# Mutating a minibinder against an oyster C1q domain-containing protein

The target was a C1q domain-containing protein from Ostreidae.

Target sequence: MRQRTEVFASIILLATVLRQGQSIPAVGFSAVISKDTYLGDNQAIKYDRVLTNIGNGYDKWSGHFKAPLKGLYVLSCTVMAVKGHDISVVLVKNGQNMMNAYSNRSAWDTGAISVALALKKGDKVWIRRYGHGRHVQGNYNIFSGYLISRKM

Starting binder: SSLELSDYDIEILEKQTELYAILGVLTAEINYFEDRYEEASKSDSKEAKAQKKEISNKIDERRSRKTTIVKRLLKLMEKFSEDIKKDAALAAQ

This is the structural model for those sequences.
């Protein structure tokens, strides 16, 4: 059995950009699925426990992040199905599949995505269940995004 | 809104990024050991069975570490949420 690897764009660049960028508006969000939950077929994942939502770009009812400012964002998620099940999810920008995360069915595992994306104001990003519905573990399925540079 | 990230806020975001990188490294290590497990499975020898058990233990240990890392990510995100709320309150003064 082979686990798919999601290779992160390493975010050493994040540290460099933020410290060199001096003054960056605090814009971003973080949210988590708070309880064991069933995710429907191929649907956008709705992260119900919103921890941060500066700029009001994240909508928990759709699961979409709408970028309130043009810029370079780091967008990240983790995914974990309940024990004994696999799961794949896709990071989607304006309906276009960008990158997958996968969690292996044979054992406890987590998939993760962390990428830097240039977004225009109003661009939408969300995490989509890829395939048939799946139960996921509460507190292990996270979605976040933060503006790291206004320069693209 | 003119809220800006403090140096401390940036440090927390950097720590989150490091944890995502560690998840990536652990995933790559698991993939390596899964490939080694598949190779060992081509034999039924006593040596191959011992290798598979050792490899399985290495995979399990790394999966446990990934779970711990995700728990730490959530704690850092909760900490960032509290700190950014504090920063917002100060900026409104």
């Amino acid at each position: 059995m082979r686990q798919r690897t999601e290779v992160f764009a390493s975010i050493i660049l994040l540290a460099t950009v933020l410290r060199q960028g001096q003054s960056i508006p605090a814009v971003g969000f973080s949210a988590v699925i708070s309880k064991d939950t069933y995710l429907g077929d191929n649907q956008a994942i709705k992260y119900d426990r919103v921890l941060t939502n500066i700029g009001n770009g994240y909508d928990k009812w759709s699961g979409h992040f709408k970028a309130p400012l043009k810029g370079l964002y780091v967008l990240s998620c983790t995914v974990m199905a309940v024990k004994g099940h696999d799961i794949s999810v896709v990071l989607v920008k304006n309906g276009q599949n960008m990158m997958n995360a996968y969690s292996n069915r044979s054992a406890w595992d987590t998939g993760a995505i962390s990428v830097a994306l240039a977004l225009k104001k109003g661009d939408k990003v969300w995490i989509r269940r890829y395939g048939h519905g799946r139960h996921v573990q509460g507190n292990y399925n996270i979605f976040s995004g933060y503006l790291i540079s206004r320069k693209m | 809104s003119s809220l800006e990230l403090s140096d401390y806020d940036i440090e927390i975001l950097e720590k989150q990024t490091e944890l995502y990188a560690i998840l990536g490294v652990l995933t790559a290590e698991i993939n390596y050991f899964e490939d080694r497990y598949e190779e060992a499975s081509k034999s039924d020898s006593k040596e191959a069975k011992a290798q598979k058990k050792e490899i399985s233990n290495k995979i399990d240990e790394r999966r446990s570490r990934k779970t711990t890392i995700v728990k730490r990510l959530l704690k850092l995100m909760e900490k960032f949420s509290e700190d950014i709320k504090k920063d917002a309150a100060l900026a409104a003064q």

All structures and outcomes here were computed rather than measured, with each effect judged by comparing predicted interfaces.

## Round 1: Y20L

Tyr20, in the binder's first helix, lay against target strand residues Ser76, Thr78 and Ser114. Y20L was predicted to make the binder far less potent than the parent (the best design so far) and was dropped. The variant could not be placed reliably on the target. Leucine lacks both the flat ring and the hydroxyl that probably suited this patch of small polar residues.

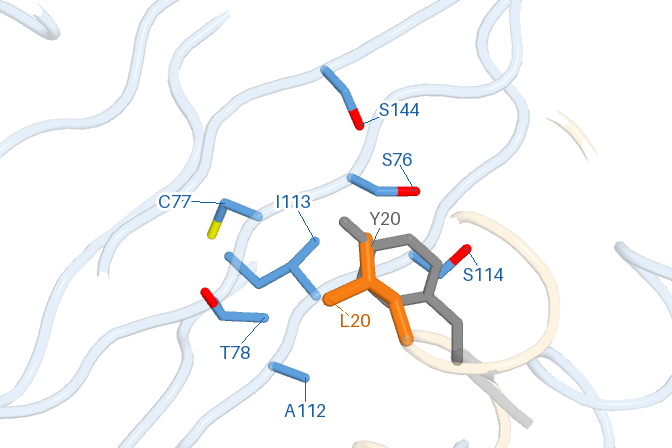
Y20L near target Ser76, Thr78 and Ser114, with the old side chain gray, the new one orange and target residues blue. Each close-up shows one of several predicted models, with close polar atoms joined by dashes; a bond that most other predictions lack is treated as absent in the text.

## Round 2: S64Q

Ser64, in the binder's second helix, had no consistent target contact. With S64Q, predicted binding was about as tight as the parent's, so the parent stayed. Glutamine reached target Trp108, but that contact apparently added little.

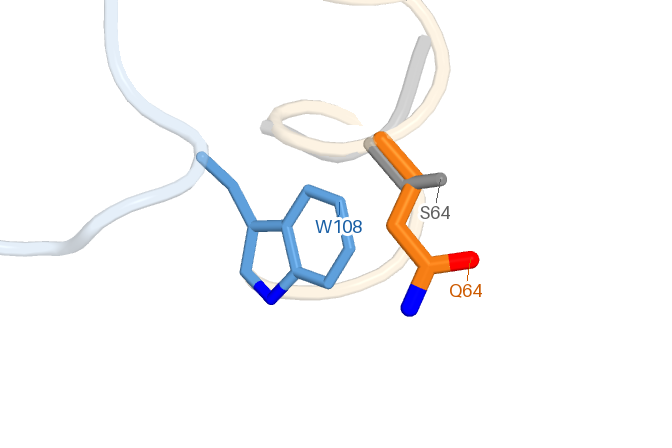
S64Q beside target Trp108.

## Round 3: G24F+E78K+F80I

Binder Gly24 grazed target Phe8, Glu78 formed a salt bridge with target Arg49, and Phe80 rested on target Tyr146. The variant was expected to fall far behind the parent and was discarded. No dependable binding mode emerged. Crowding at position 24, charge repulsion at 78 and the missing ring at 80 were all plausible causes.

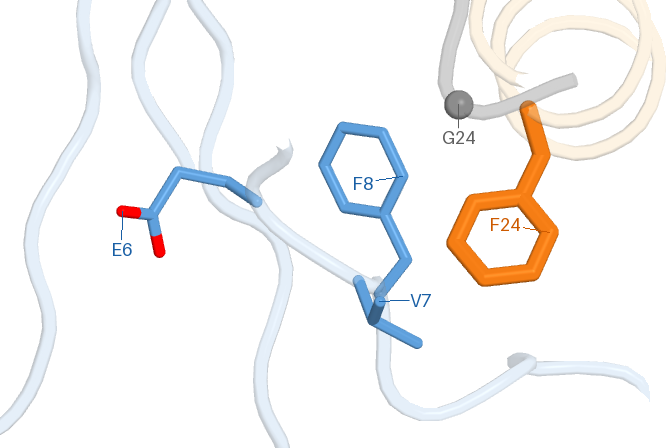
G24F, laid onto the parent's pose, near target Glu6, Val7 and Phe8.

## Round 4: T67S

Thr67, in the binder's second helix, touched target Tyr140. Following T67S, the binder was predicted to bind more strongly, and it became the parent. Serine contacted target Trp108 instead. Removing a methyl group may have eased the fit near these aromatic loop residues, since reaching Trp108 had not by itself helped in round 2.

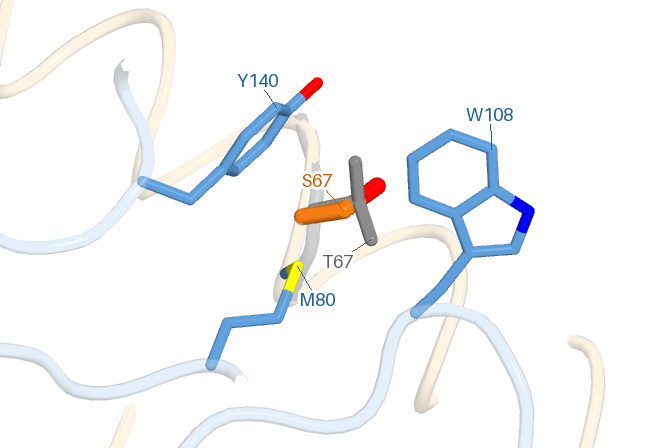
T67S among target Met80, Trp108 and Tyr140.

## Round 5: E14Q

Glu14, in the binder's first helix, touched target Ala15 and paired with Arg19. E14Q left predicted potency about equal to the parent's and was not adopted. Glutamine lay against target Leu14 and Leu18, and binder Thr17 also met that Leu14. The new packing may have offset the lost salt bridge.

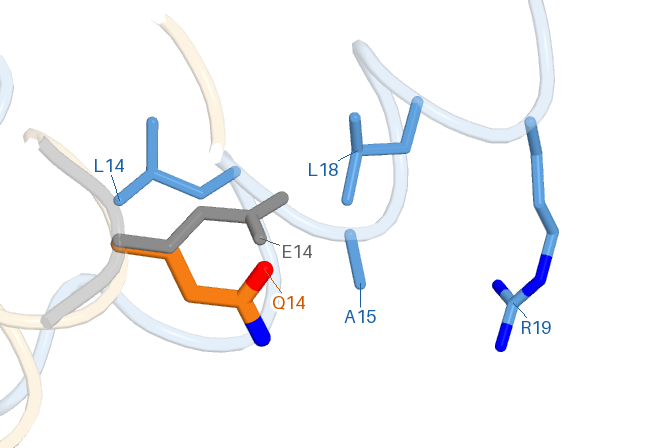
E14Q beside target Leu14, Ala15, Leu18 and Arg19.

## Round 6: E14V+N31Q+M77N+S81L

Binder Glu14 paired with target Arg19, Asn31 skimmed Arg2, Met77 covered Ser30 and Ile142, and Ser81 hydrogen-bonded to the Leu51 backbone. This combination was predicted to bind much more loosely and was rejected. Its placement was uncertain. Leucine cannot make serine's side-chain hydrogen bond, but that was only one possible cause.

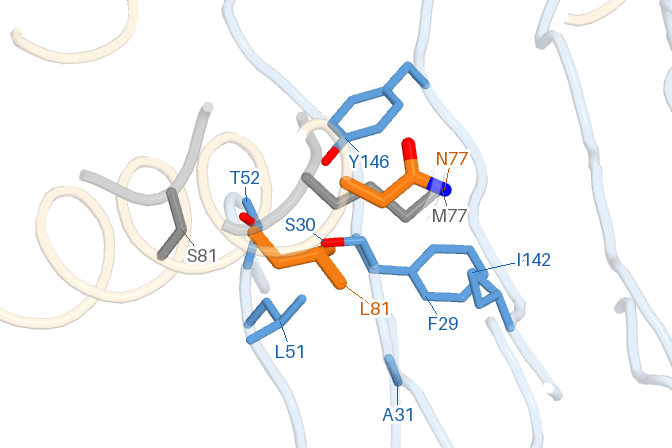
S81L and M77N, laid onto the parent's pose, near target Ser30, Leu51 and Ile142.

## Round 7: E4P+E34V+R63E

Binder Glu4 hydrogen-bonded to target Ser23, while Glu34 had no regular partner. Arg63 touched target Ser106 and Trp108 and formed a salt bridge with Asp109. The prediction put this variant well behind the parent, which was kept. No reliable complex was found. Glutamate at 63 could have repelled Asp109, though proline might also have distorted the binder's N-terminal loop.

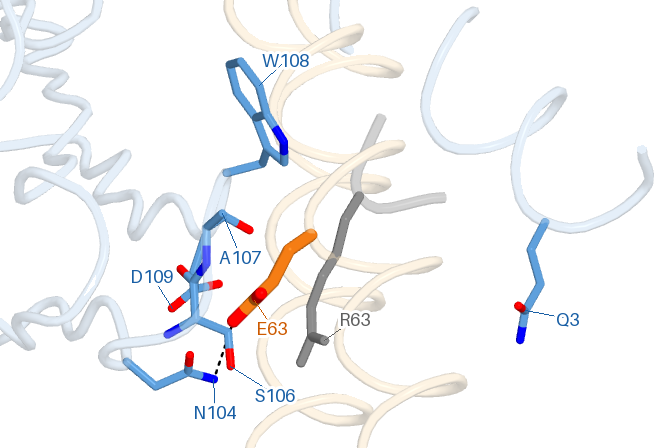
R63E near target Ser106, Trp108 and Asp109.

## Round 8: T27I

Thr27, in the binder's first helix, touched target Thr5. After T27I, modelled binding was far weaker, and the mutation was dropped. The variant's position on the target was unresolved. Isoleucine is larger and has no hydroxyl, so the site may depend on threonine's particular size and polarity.

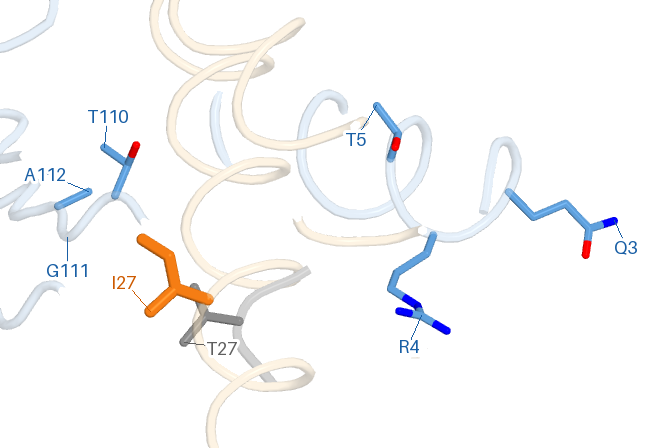
T27I near target Thr5, Thr110 and Ala112.

## Round 9: L13M+L74Y+E78H

Binder Leu13 touched target Tyr146, Leu74 touched Val32 and Asn139, and Glu78 paired with Arg49 beside Leu51. Together the mutations lowered predicted potency, so the parent stayed. Met13 retained its contact, and Tyr74 added target Tyr140 and a hydrogen bond to Asn139. His78 lost the salt bridge, however, as did binder Asp35 with target Arg2. Such losses may have outweighed the gains.

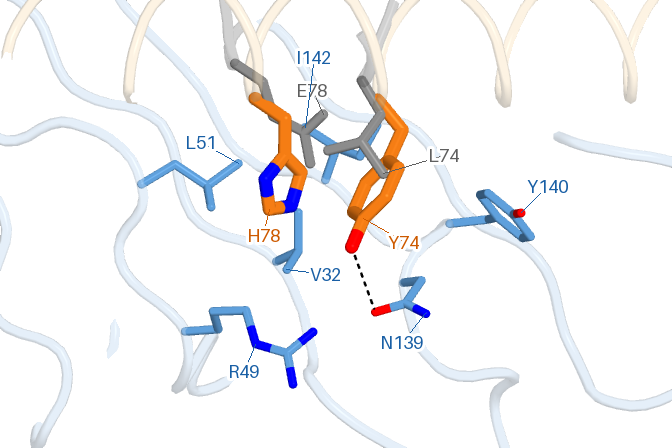
L74Y and E78H near target Val32, Arg49, Leu51 and Asn139.

## Round 10: Y20F+T27S+E78I+I84V

Binder Tyr20 lay on the target's Ser76 patch, Thr27 touched Thr5, Glu78 paired with Arg49, and Ile84 touched Ile54. The variant was predicted to bind far more loosely and was discarded. Phe20 and Val84 stayed on much the same surfaces, but Ser27 only brushed target Thr110, and Ile78 could form no salt bridge. Losing that bridge or the tyrosine hydroxyl may have mattered, though neither was isolated.

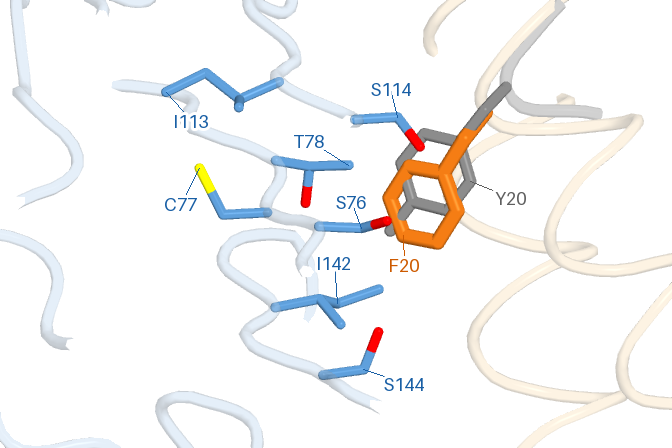
Y20F near target Ser76, Cys77, Thr78 and Ser114.

## Round 11: T17H+K66Y+E78W

Binder Thr17 had no stable contact in this parent. Lys66 paired with target Asp109 and hydrogen-bonded to the Thr110 backbone, while Glu78 paired with Arg49. The variant was expected to trail the parent by a wide margin and was not kept. It had no well-defined place on the target, perhaps because bulky rings had replaced charged partners on the second helix.

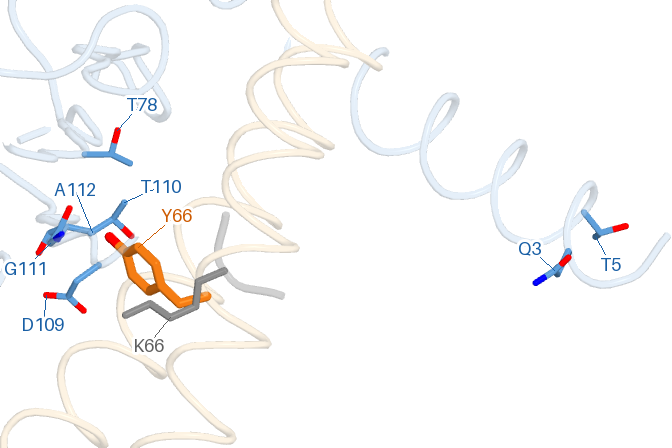
K66Y near target Asp109 and Thr110.

## Round 12: T27S+E29K+V70L

Binder Thr27 touched target Thr5, Glu29 had no lasting contact, and Val70 sat against Thr78, Thr110 and Tyr140. Following these mutations, predicted binding weakened sharply, and the parent remained. Ser27 hydrogen-bonded to the target Thr110 backbone, Lys29 stayed unengaged, and Leu70 kept valine's partners. Binder Leu74 lost target Val32 and Asp35 lost Arg2, but new hydrogen bonds appeared elsewhere, so the contacts did not readily explain so large a drop.

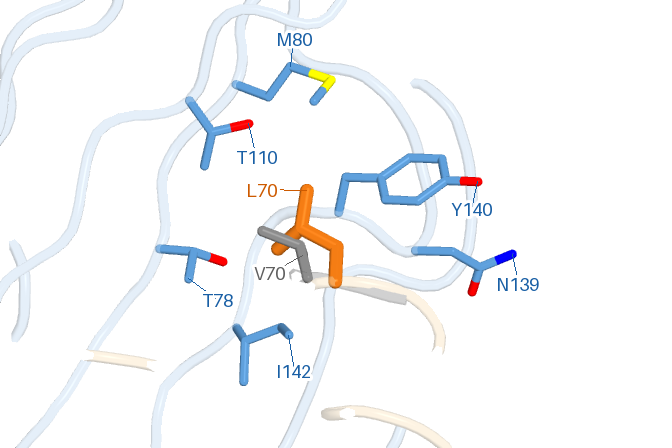
V70L among target Thr78, Thr110 and Tyr140.

## Round 13: S2E+E4F+Y32P

In the binder's N-terminal loop, Ser2 grazed target Pro25 and Glu4 hydrogen-bonded to Ser23. Tyr32, in the first helix, had no consistent contact. The combination raised predicted potency and became the parent. Phe4 spread across target Ser23, Ile24 and Pro25, and binder Leu5 gained packing against Ile24. Contacts at positions 2 and 32 were unchanged. A ring covering this largely nonpolar stretch was a plausible explanation, but E4F was never tried alone.

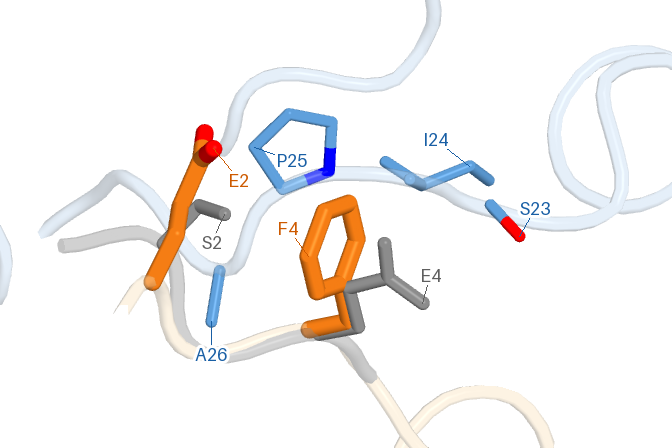
E4F and S2E beside target Ser23, Ile24 and Pro25.

## Round 14: E14Q+T17F+R63H+D83S

In this parent, binder Glu14 touched target Leu18, Thr17 touched Ile11, and Asp83 had no regular partner. Arg63 hydrogen-bonded to target Ser106 and paired with Asp109. The variant was predicted to bind more tightly, and all its mutations were carried forward.

Phe17 lay against target Leu18 and Val74, Gln14 hydrogen-bonded to the Ala15 backbone, and binder Asp7 and Ile10 engaged target Gln22. His63 still touched Trp108 and Asp109 but without arginine's polar bonds, Ser83 stayed unengaged, and binder Leu5 lost target Ile24. Burying the new phenylalanine may have helped, although the mutations shared the credit.

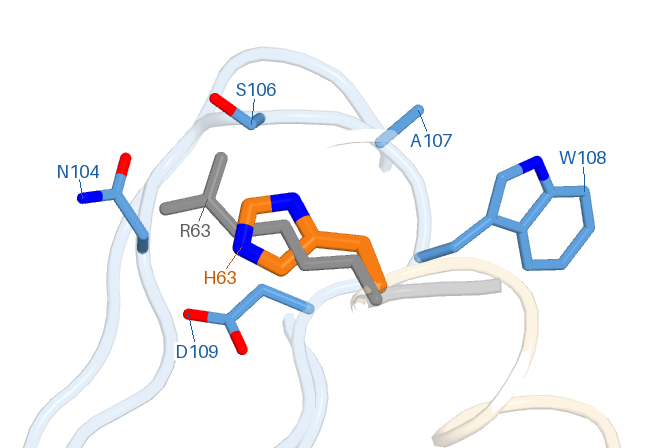
R63H near target Ser106, Trp108 and Asp109.

## Round 15: F17M+Y20V+E78Y

Binder Phe17 touched target Leu18 and Val74, Tyr20 covered Ser76, Thr78 and Ser114, and Glu78 paired with Arg49. The variant came out behind the parent in the prediction and was dropped. Met17 traded target Leu18 for Leu14, Val20 reached only Ser76, and Tyr78 replaced the salt bridge with a hydrogen bond. Poorer coverage at position 20 was a likely contributor.

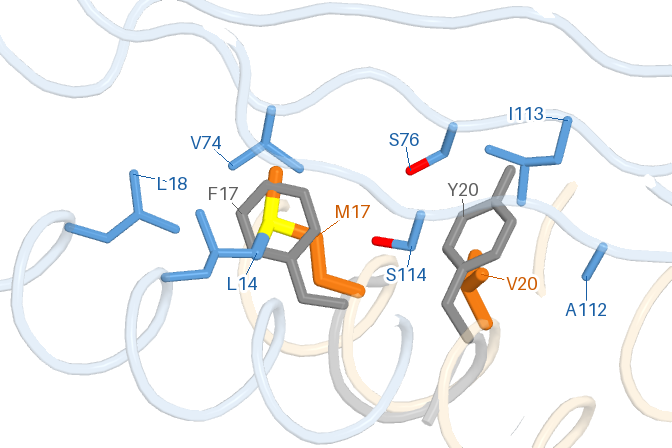
Y20V and F17M near target Leu18, Val74, Ser76 and Ser114.

## Round 16: E2K+L3I+N31Q+M77D

Binder Glu2 touched target Pro25, Leu3 met Ala26 and Ile54, Asn31 contacted Arg2, and Met77 covered Ser30, Leu51 and Ile142. After these mutations, predicted binding was about as strong as before, and the parent stayed. Lys2 kept its contact and Ile3 its backbone hydrogen bond to Ala26, while Gln31 and Asp35 both lost target Arg2. Asp77 hydrogen-bonded to target Ser30, perhaps compensating for giving up Ile142.

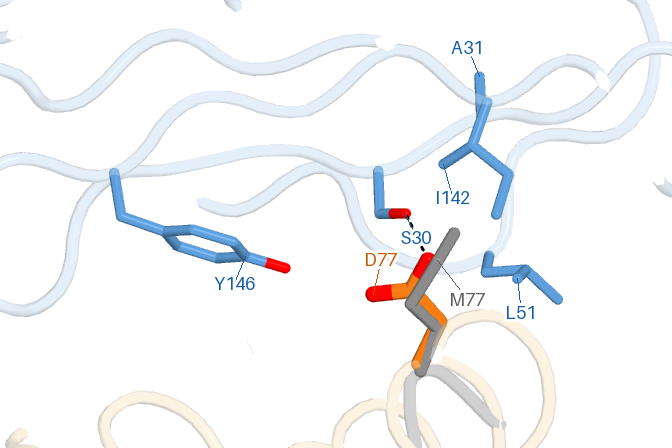
M77D near target Ser30, Leu51 and Ile142.

## Round 17: D7E+L13V+E78D+F80L

Binder Asp7 hydrogen-bonded to target Gln22, Leu13 touched Leu18 and Tyr146, Glu78 met Arg49 and Leu51, and Phe80 touched Thr52 and Tyr146. These conservative mutations reduced predicted potency and were rejected. Glu7 lost its hydrogen bond, Val13 kept its partners, Asp78 retained the salt bridge but lost Leu51, and Leu80 lost Thr52. Small losses of fit may have added up.

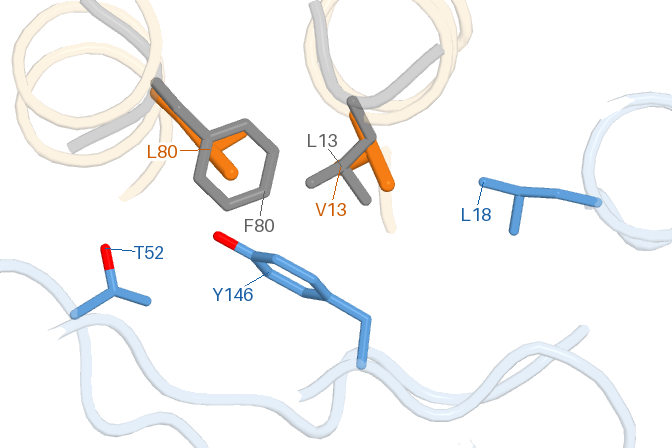
L13V and F80L near target Leu18, Thr52 and Tyr146.

## What the predictions favor

The best design came from round 14 and carried S2E+E4F+E14Q+T17F+Y32P+R63H+T67S+D83S. It was predicted to bind far better than the starting binder, with a confidently modelled interface.

Final binder: SELFLSDYDIEILQKQFELYAILGVLTAEINPFEDRYEEASKSDSKEAKAQKKEISNKIDERHSRKSTIVKRLLKLMEKFSESIKKDAALAAQ

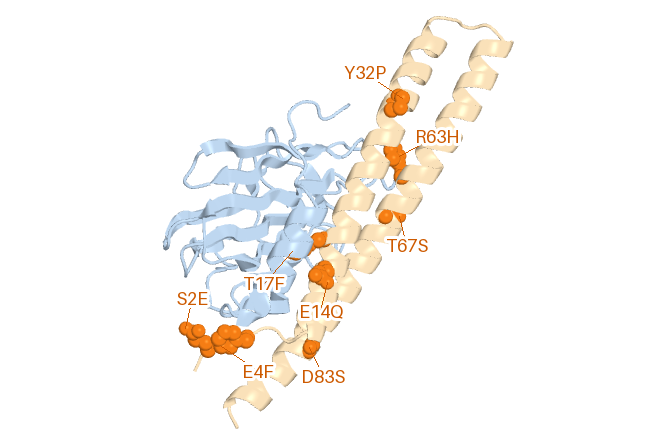
The final complex, with the target pale blue, the binder pale orange and side chains that differ from the start as orange spheres.

On the binder's first helix, the predictions favored tyrosine at 20, over target Ser76, Thr78 and Ser114, and threonine at 27. Every variant that replaced either fared worse, though only Y20L and T27I were tried alone. Phenylalanine appeared to suit position 17, against target Leu18 and Val74, and loop position 4, against Ile24 and Pro25, but both arrived with other mutations.

On the second helix, they favored a small serine at 67, beside target Trp108. Glutamate was preferred at 78, probably because it both paired with target Arg49 and reached Leu51, although it was never changed alone. The best design also retained Lys66 for target Asp109, Ser81 for the Leu51 backbone, and nonpolar side chains at 13, 70, 74, 80 and 84. Positions 14, 64 and 77 tolerated some polar substitutions, and salt bridges to target Arg2 and Arg19 appeared dispensable.

The predictions argued most directly against leucine at 20 and isoleucine at 27. More tentatively, they disfavored bulk at 24 or 66, and like charges facing target Arg49 or Asp109.